The target is a MaoC-like domain-containing protein from Chloroflexota.

Target sequence: MVIIMKTKLEIIITQKMIDDYAEASKDYNPIHIDEEFAKKSIFKSRIAHGMLTLSIVMEFLYKNLNSEWYRSSTLETRFKNPVYPNEKLIIEYDLNKLSKNNKIIVKCHKENGDEILTTILVL

Starting minibinder: MKDYETFLNSAKVLVKEFGKPIKSFKKLSVNEKGDIEAVAEIDIKGKPTLLTITLRPDGSIGIELEELN

Backbone model:
């Protein structure tokens, strides 16, 4: 018998969060923090650091996955699309796959379905 | 590359999600394929854990966690 459990997190990344991350990481690339610079870029707006989004995914896993994955595991992450300030992101995983093949696929996507990143966790 | 310090600092921020500081930094290196690898020992609930973060030229990120005994 298969028990399917899904945990989902919805979060909004604000410019304040991006600015705070820039300070903490010392990644001050103007594409993240300088509105005038970012308006001239191909993104036409400031964007979040990819590592900020990944850190949110890892915090979600740490708090919400019933596993001590953080003691022995691998995570492989591929980034697809940028995150703009004040967009709602959806992070979700499928715990049923853990019991079958020791892999968890974690996806972060926008409300419209656009993928932001995919992380594969292998225990 | 002159952004190695930025990558290392991002790794340190990522580790703080587990609530513990990096105990020691083991190495920062660039391999033949251009991968940037940062290796650190972190303390998770009193147990040392080896954290390896790899930034690849295509922009993908690998993270490996191994409990030390």
């Amino acid at each position: 018998m298969v028990i399917i459990m899904k945990t989902k997190l919805e979060i909004i990344i604000t410019q304040k969060m991006i600015d705070d991350y820039a300070e903490a990481s010392k990644d001050y690339n103007p594409i993240h923090i300088d509105e005038e610079f970012a308006k001239k870029s191909i993104f036409k707006s400031r964007i979040a650091h990819g590592m900020l989004t990944l850190s949110i995914v890892m915090e979600f896993l740490y708090k919400n996955l019933n596993s001590e994955w953080y003691r022995s595991s691998t995570l492989e992450t591929r980034f697809k699309n940028p995150v703009y300030p004040n967009e709602k992101l959806i992070i979700e995983y499928d715990l049923n796959k853990l019991s079958k093949n020791n892999k968890i696929i974690v996806k972060c996507h926008k409300e419209n379905g656009d993928e932001i990143l995919t992380t594969i966790l292998v225990l | 590359m002159k952004d190695y310090e930025t990558f290392l600092n991002s790794a340190k921020v990522l580790v703080k999600e587990f609530g513990k500081p990096i105990k020691s930094f083991k190495k920062l290196s660039v391999n033949e394929k251009g991968d940037i690898e940062a290796v650190a020992e972190i303390d998770i609930k009193g147990k040392p854990t080896l954290l390896t973060i790899t930034l690849r030229p295509d922009g993908s990120i690998g993270i490996e966690l191994e409990e030390l005994n």

All structures and binding outcomes here were predicted by computer, and none was measured.

## Design 1: Three smaller side chains

The binder mutations Phe18 to Leu, Ile63 to Val and Glu67 to Gly together scored below the starting design, the first reference. In the binder's first helix, Phe18 had touched the target's Met58, Trp69 and Tyr70, whereas leucine reached only Met58. On its fourth strand, Val63 kept the same partners, but Gly67 lost the packing against target Arg71. Thinner packing may explain the drop.

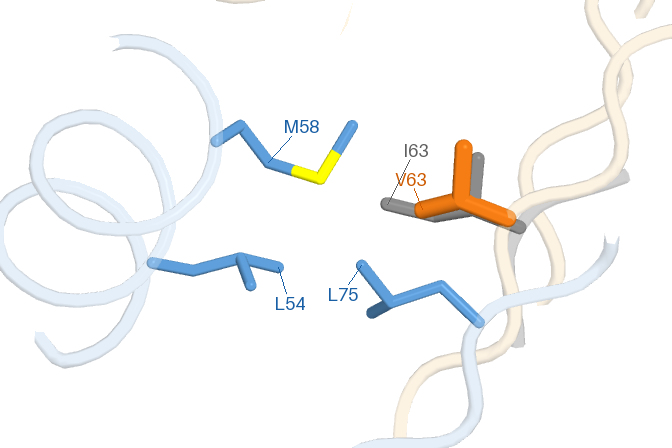
Ile63 to Val beside target Leu54, Met58 and Leu75, with the old side chain gray, the new one orange and target residues blue. Dashes in these pictures mark polar contacts in a single prediction; some don't hold up in repeat predictions, and the text doesn't count them.

## Design 2: Charges on the fourth strand

With Ile36 to Leu, Gly62 to Lys and Leu65 to Glu, the binder ranked far worse and could not be placed reliably on the target. Leu65 had rested against the target's Trp69 and Tyr70, while the other two positions made little or no contact. A charge beside those rings is a plausible culprit, though it was not tested alone.

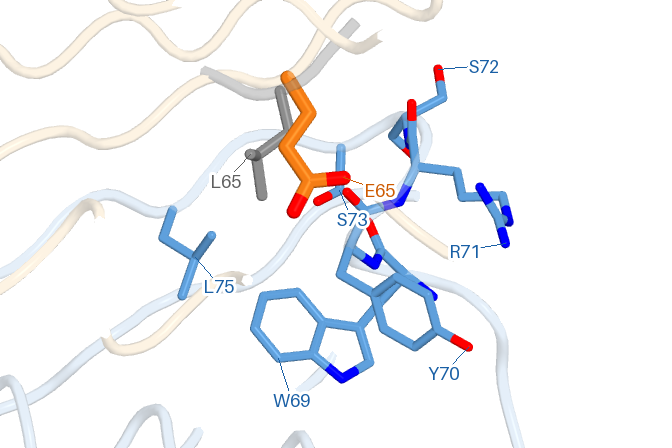
Leu65 to Glu, overlaid on the reference pose, near target Trp69, Tyr70 and Ser73.

## Design 3: Replacing three charges

Arg56 to Ser, Glu64 to Phe and Glu67 to Met came out far behind in the prediction, with no dependable bound structure. In the reference, Arg56 formed a salt bridge with target Glu76, and the two glutamates lay against target Thr74 and Arg71. Serine cannot supply that bridge, which may account for part of the loss.

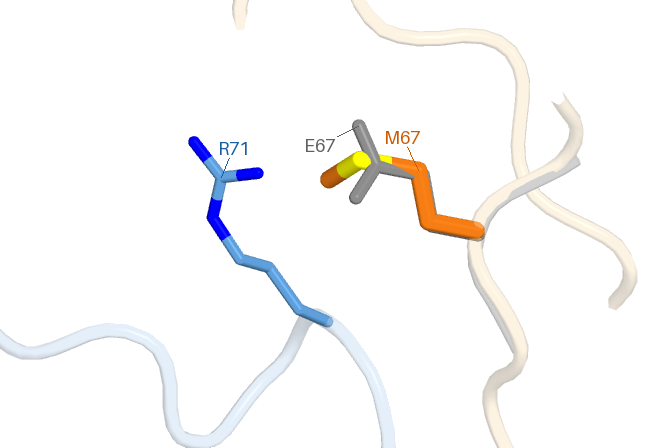
Glu67 to Met next to target Arg71.

## Design 4: Positions 61 and 65

Predicted binding was much weaker with Ile61 to Val and Leu65 to Tyr. Both positions kept their backbone hydrogen bonds to the target's strand, but the shorter Val61 no longer reached target Met51. Tyr65 added contact with target Leu75, while the binder's Phe18 lost touch with target Trp69 and Tyr70. The new ring may have crowded its neighbors.

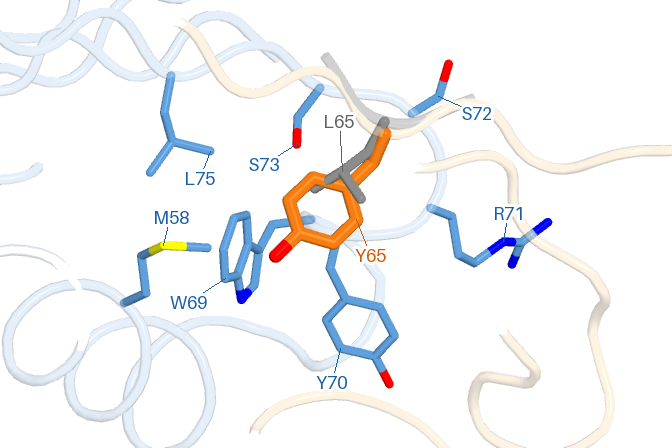
Leu65 to Tyr among target Met58, Trp69, Tyr70 and Leu75.

## Design 5: A charge reversal in the helix

Glu17 to Lys ranked better than the reference. The glutamate had sat close to the target's Glu59, putting two negative charges side by side. Lysine formed a salt bridge there instead, so the gain probably came from replacing repulsion with attraction. This design became the reference.

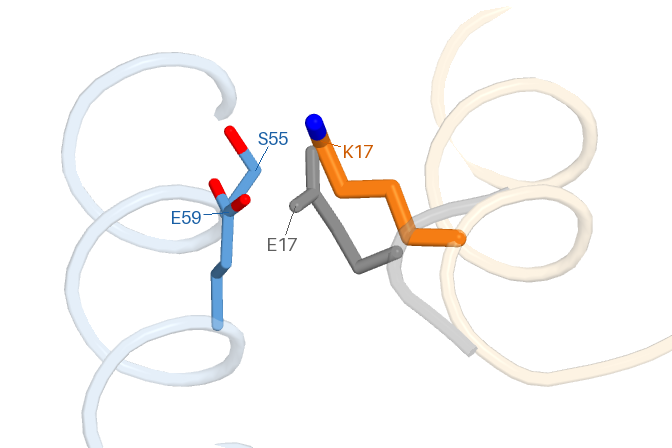
Glu17 to Lys near target Ser55 and Glu59.

## Design 6: Valine at position 65

On its own, Leu65 to Val scored below the new reference. Valine kept the backbone hydrogen bond to target Ser73 and touched target Tyr70 and Arg71, but lost the contact with Trp69. One carbon shorter than leucine, it seems to have filled this aromatic site less well.

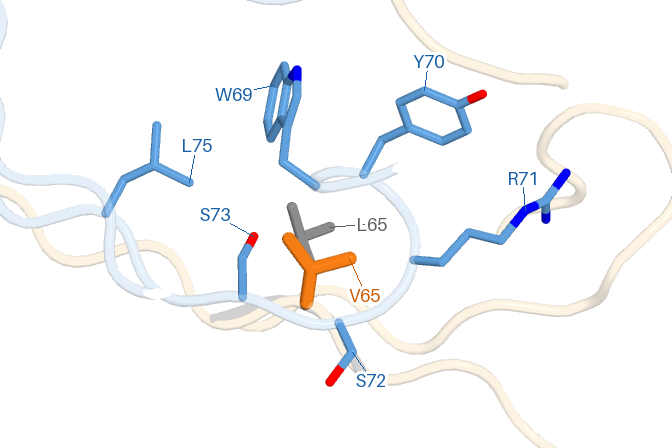
Leu65 to Val beside target Trp69, Tyr70, Arg71 and Ser73.

## Design 7: Isoleucine at position 13

Val13 to Ile came out ahead in the prediction and was carried forward. This helix position met the same target residues as before, Tyr21, Ala24 and Ser25, and the extra carbon may have filled the space more snugly. Nearby, the binder's Asn9 gained a hydrogen bond to the backbone of target Ser25, and its Leu14 settled against target Leu54.

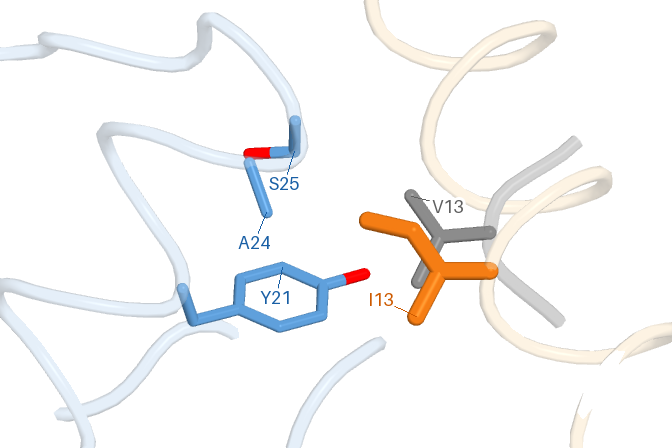
Val13 to Ile against target Tyr21, Ala24 and Ser25.

## Design 8: A charge reversal on the strand

Glu66 to Lys ranked about level with the reference and was not kept. Either side chain only grazed the target's Arg71, which probably left the charge with little influence.

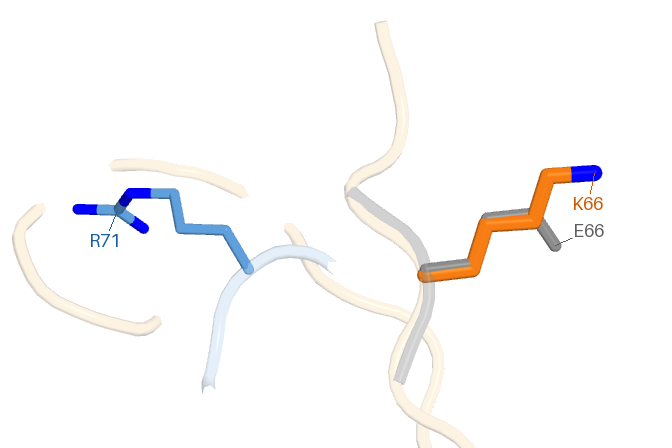
Glu66 to Lys near target Arg71.

## Design 9: Three hydrophobic replacements

Together, Thr6 to Ile, Lys20 to Met and Thr49 to Ile scored above the reference, and all three were kept. In the helix, Ile6 lay against target Asp27 as threonine had. Met20, in a loop, had no lasting target contact, and Ile49, on the third strand, only brushed target Tyr70 and Arg71. The contacts do not explain the gain, especially as the binder's Lys17 lost its salt bridge.

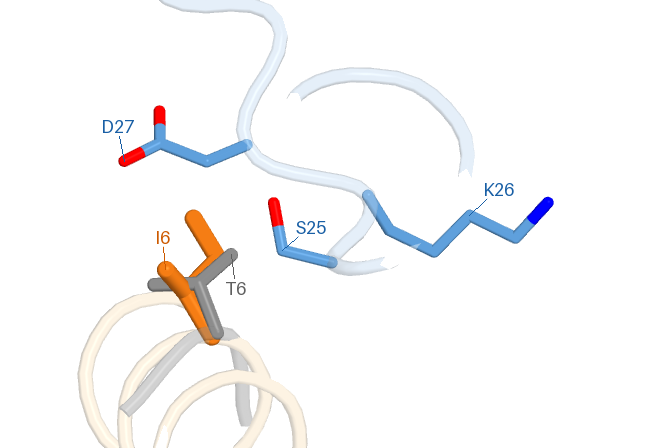
Thr6 to Ile beside target Ser25, Lys26 and Asp27.

## Design 10: Positions 45 and 65

Pairing Lys45 to Glu with Leu65 to Phe made predicted binding far weaker. In a binder loop, Lys45 had leaned on target Tyr62 and Tyr70, whereas glutamate made a hydrogen bond to Tyr70. Phe65 kept leucine's partners and added target Met58 and Leu75. As in Design 4, a ring here may have been too bulky, though both designs carried a second mutation.

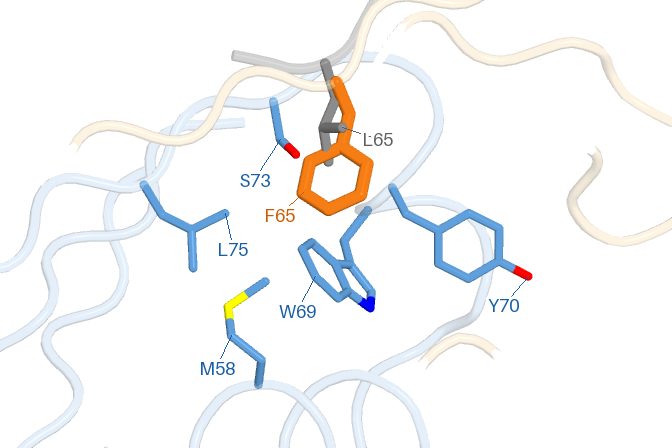
Leu65 to Phe among target Met58, Trp69, Tyr70 and Leu75.

## Design 11: Positions 18 and 47

Phe18 to Met with Lys47 to Tyr left the ranking essentially unchanged, so the reference stayed. Flexible, hydrophobic Met18 preserved the contacts with target Met58 and Tyr62 and also reached Trp69. On the third strand, Tyr47 added packing against target Tyr70 and a hydrogen bond to Arg71. These extra contacts brought no net advantage.

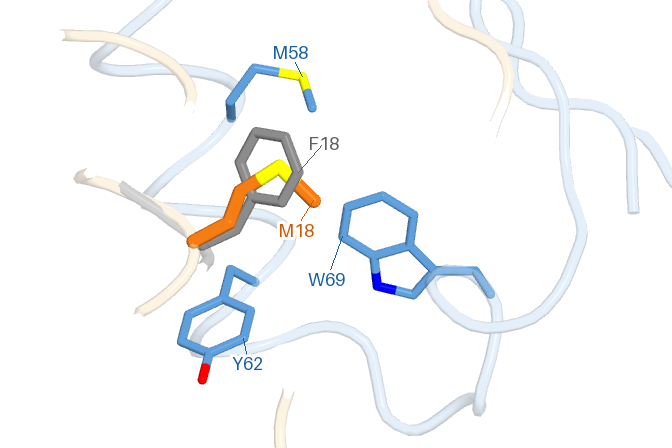
Phe18 to Met near target Met58, Tyr62 and Trp69.

## Design 12: Replacing three isoleucines

The combination of Ile44 to Asp, Ile49 to Asp and Ile63 to Tyr scored far below the reference, and its placement on the target was uncertain. Ile44 had touched target Tyr70, and Ile63 had nestled against target Met58 and Leu75. Charge at the first site or bulk at the second could have disrupted hydrophobic packing, but the three effects cannot be separated.

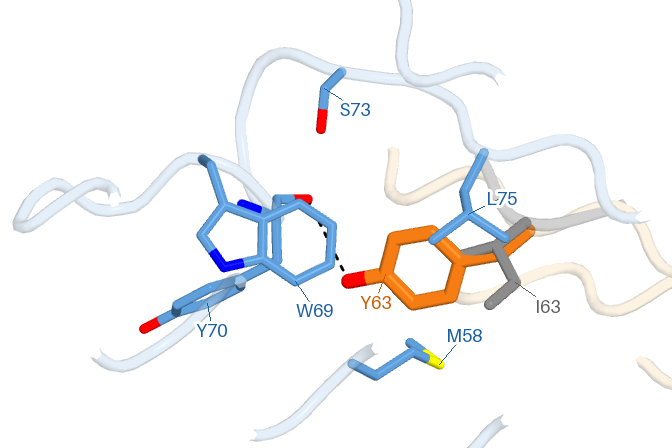
Ile63 to Tyr with target Met58, Trp69, Tyr70 and Leu75.

## Design 13: Tyrosine at position 47

Tried alone, Lys47 to Tyr roughly tied with the reference and was set aside. Tyrosine lay against target Arg71 as lysine had, and added a hydrogen bond to it. Such a bond may gain little when water can satisfy both partners. The tie also suggests that Met18 was close to neutral in Design 11.

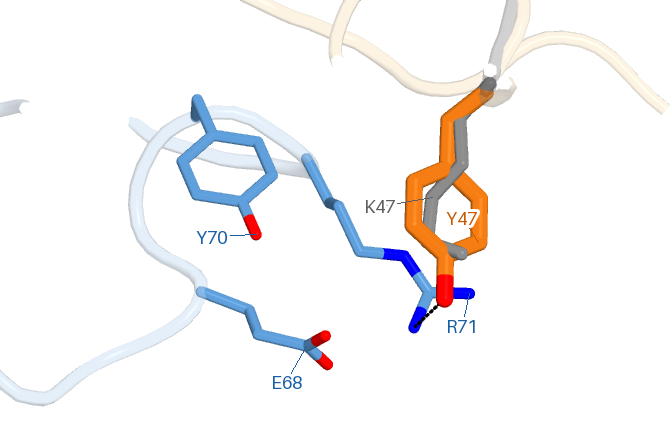
Lys47 to Tyr near target Glu68, Tyr70 and Arg71.

## Design 14: The amino terminus

Met1 to Gln made no appreciable difference to predicted binding and was not adopted. Neither residue held a steady contact with the target from this end of the binder.

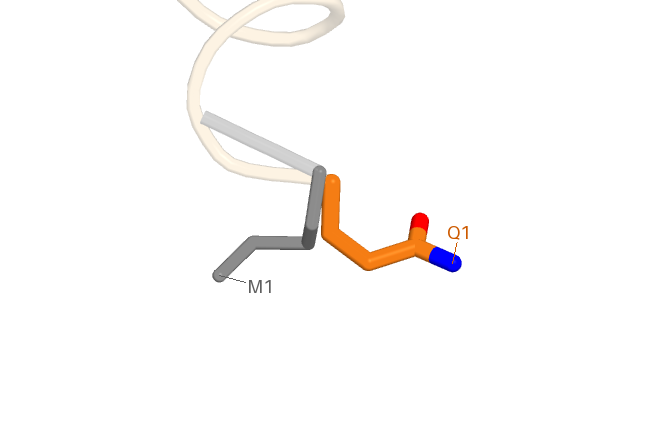
Met1 to Gln, with no target residue close enough to draw.

## Design 15: Tyrosine at position 44

The single mutation Ile44 to Tyr ranked far worse. From the binder's second strand, tyrosine still touched target Tyr70 and also reached Ser67. However, the binder's Lys45 lost its packing against target Tyr62 and Tyr70, and its Phe18 traded packing on Tyr62 for a backbone hydrogen bond. The larger side chain apparently disturbed the fit around it.

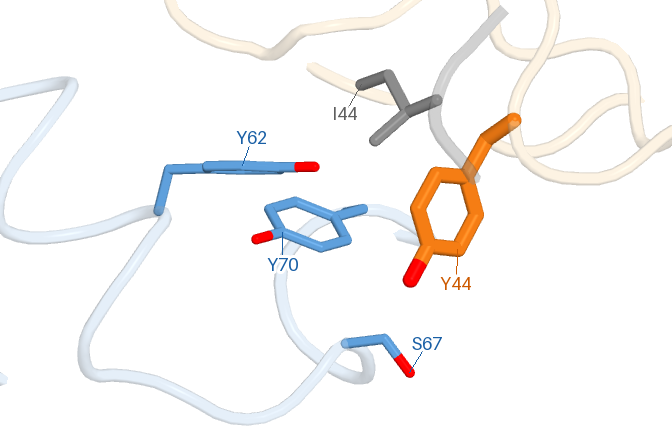
Ile44 to Tyr beside target Tyr62, Ser67 and Tyr70.

## Design 16: Positions 16, 17 and 44

A design carrying Lys16 to Glu, Lys17 to His and Ile44 to Val came out behind in the prediction. Position 16 stayed clear of the target, and Val44 kept the contact with target Tyr70. His17 formed a hydrogen bond to target Glu59 but no longer touched Ser55. Histidine is mostly uncharged, so a helix with two fewer lysines and an added glutamate may have suited Glu59 less well.

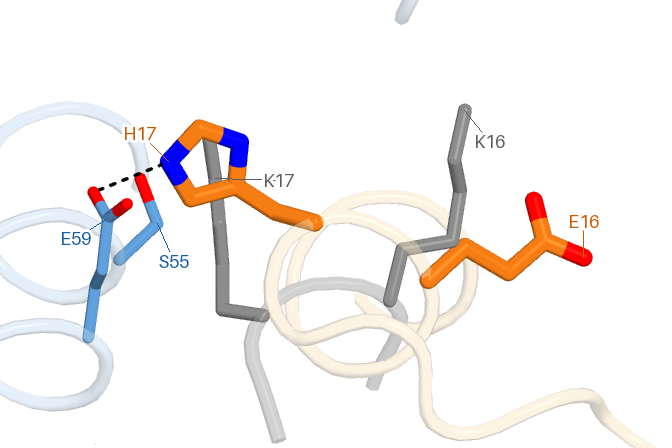
Lys17 to His and Lys16 to Glu, shown with target Ser55 and Glu59.

## Design 17: Two valines

Leu28 to Val with Ile44 to Val scored above the reference, and both were kept. Position 28, on the first strand, had no regular target contact before or after, and Val44 met target Tyr70 just as isoleucine had. The contacts offer no clear reason for the gain, but the result suggests that the helix mutations were the liability in Design 16.

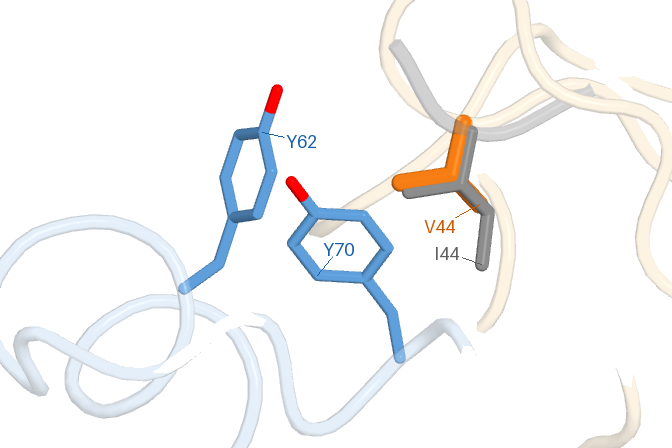
Ile44 to Val near target Tyr62 and Tyr70.

## What the predictions favor

Design 17 was the best overall and ranked far better than the start. It carried Thr6 to Ile, Val13 to Ile, Glu17 to Lys, Lys20 to Met, Leu28 to Val, Ile44 to Val and Thr49 to Ile.

Final sequence: MKDYEIFLNSAKILVKKFGMPIKSFKKVSVNEKGDIEAVAEIDVKGKPILLTITLRPDGSIGIELEELN

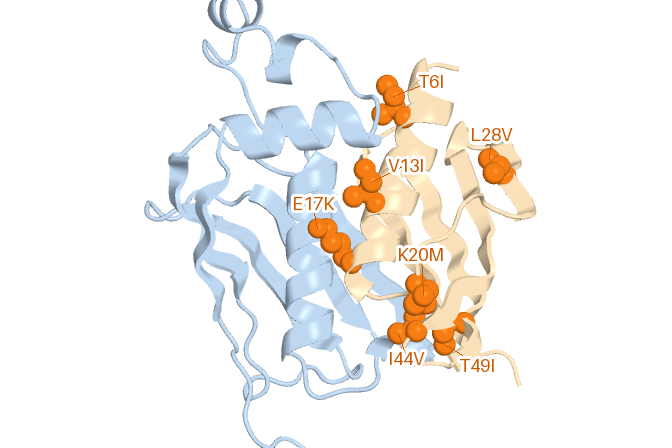
The final complex, with the target pale blue, the binder pale orange and side chains that differ from the start as orange spheres.

The predictions favor a binder that pairs a strand with the target's strand and lays a helix alongside. Binder positions 61, 63, 65 and 67 made backbone hydrogen bonds to target Thr77, Leu75, Ser73 and Arg71. Medium-sized aliphatic side chains suited the first three: isoleucine at 61 and 63, and leucine at 65. Every design that changed them fell behind, although only Leu65 to Val was tested alone. Nearby, the binder's Arg56, Asp58 and Glu67 formed salt bridges with target Glu76, Arg78 and Arg71.

On the binder's helix, the predictions favor isoleucine at 13, hydrophobic residues at 14 and 18 to cover the area around target Met58, and lysine at 17 facing target Glu59. On its second strand, position 44 did best with a compact valine or isoleucine against target Tyr70. The clearest things to avoid are a negative charge at 17 and a large ring at 44. Designs with several mutations also argue, less directly, against rings at 63 or 65 and acidic residues at 44 or 65.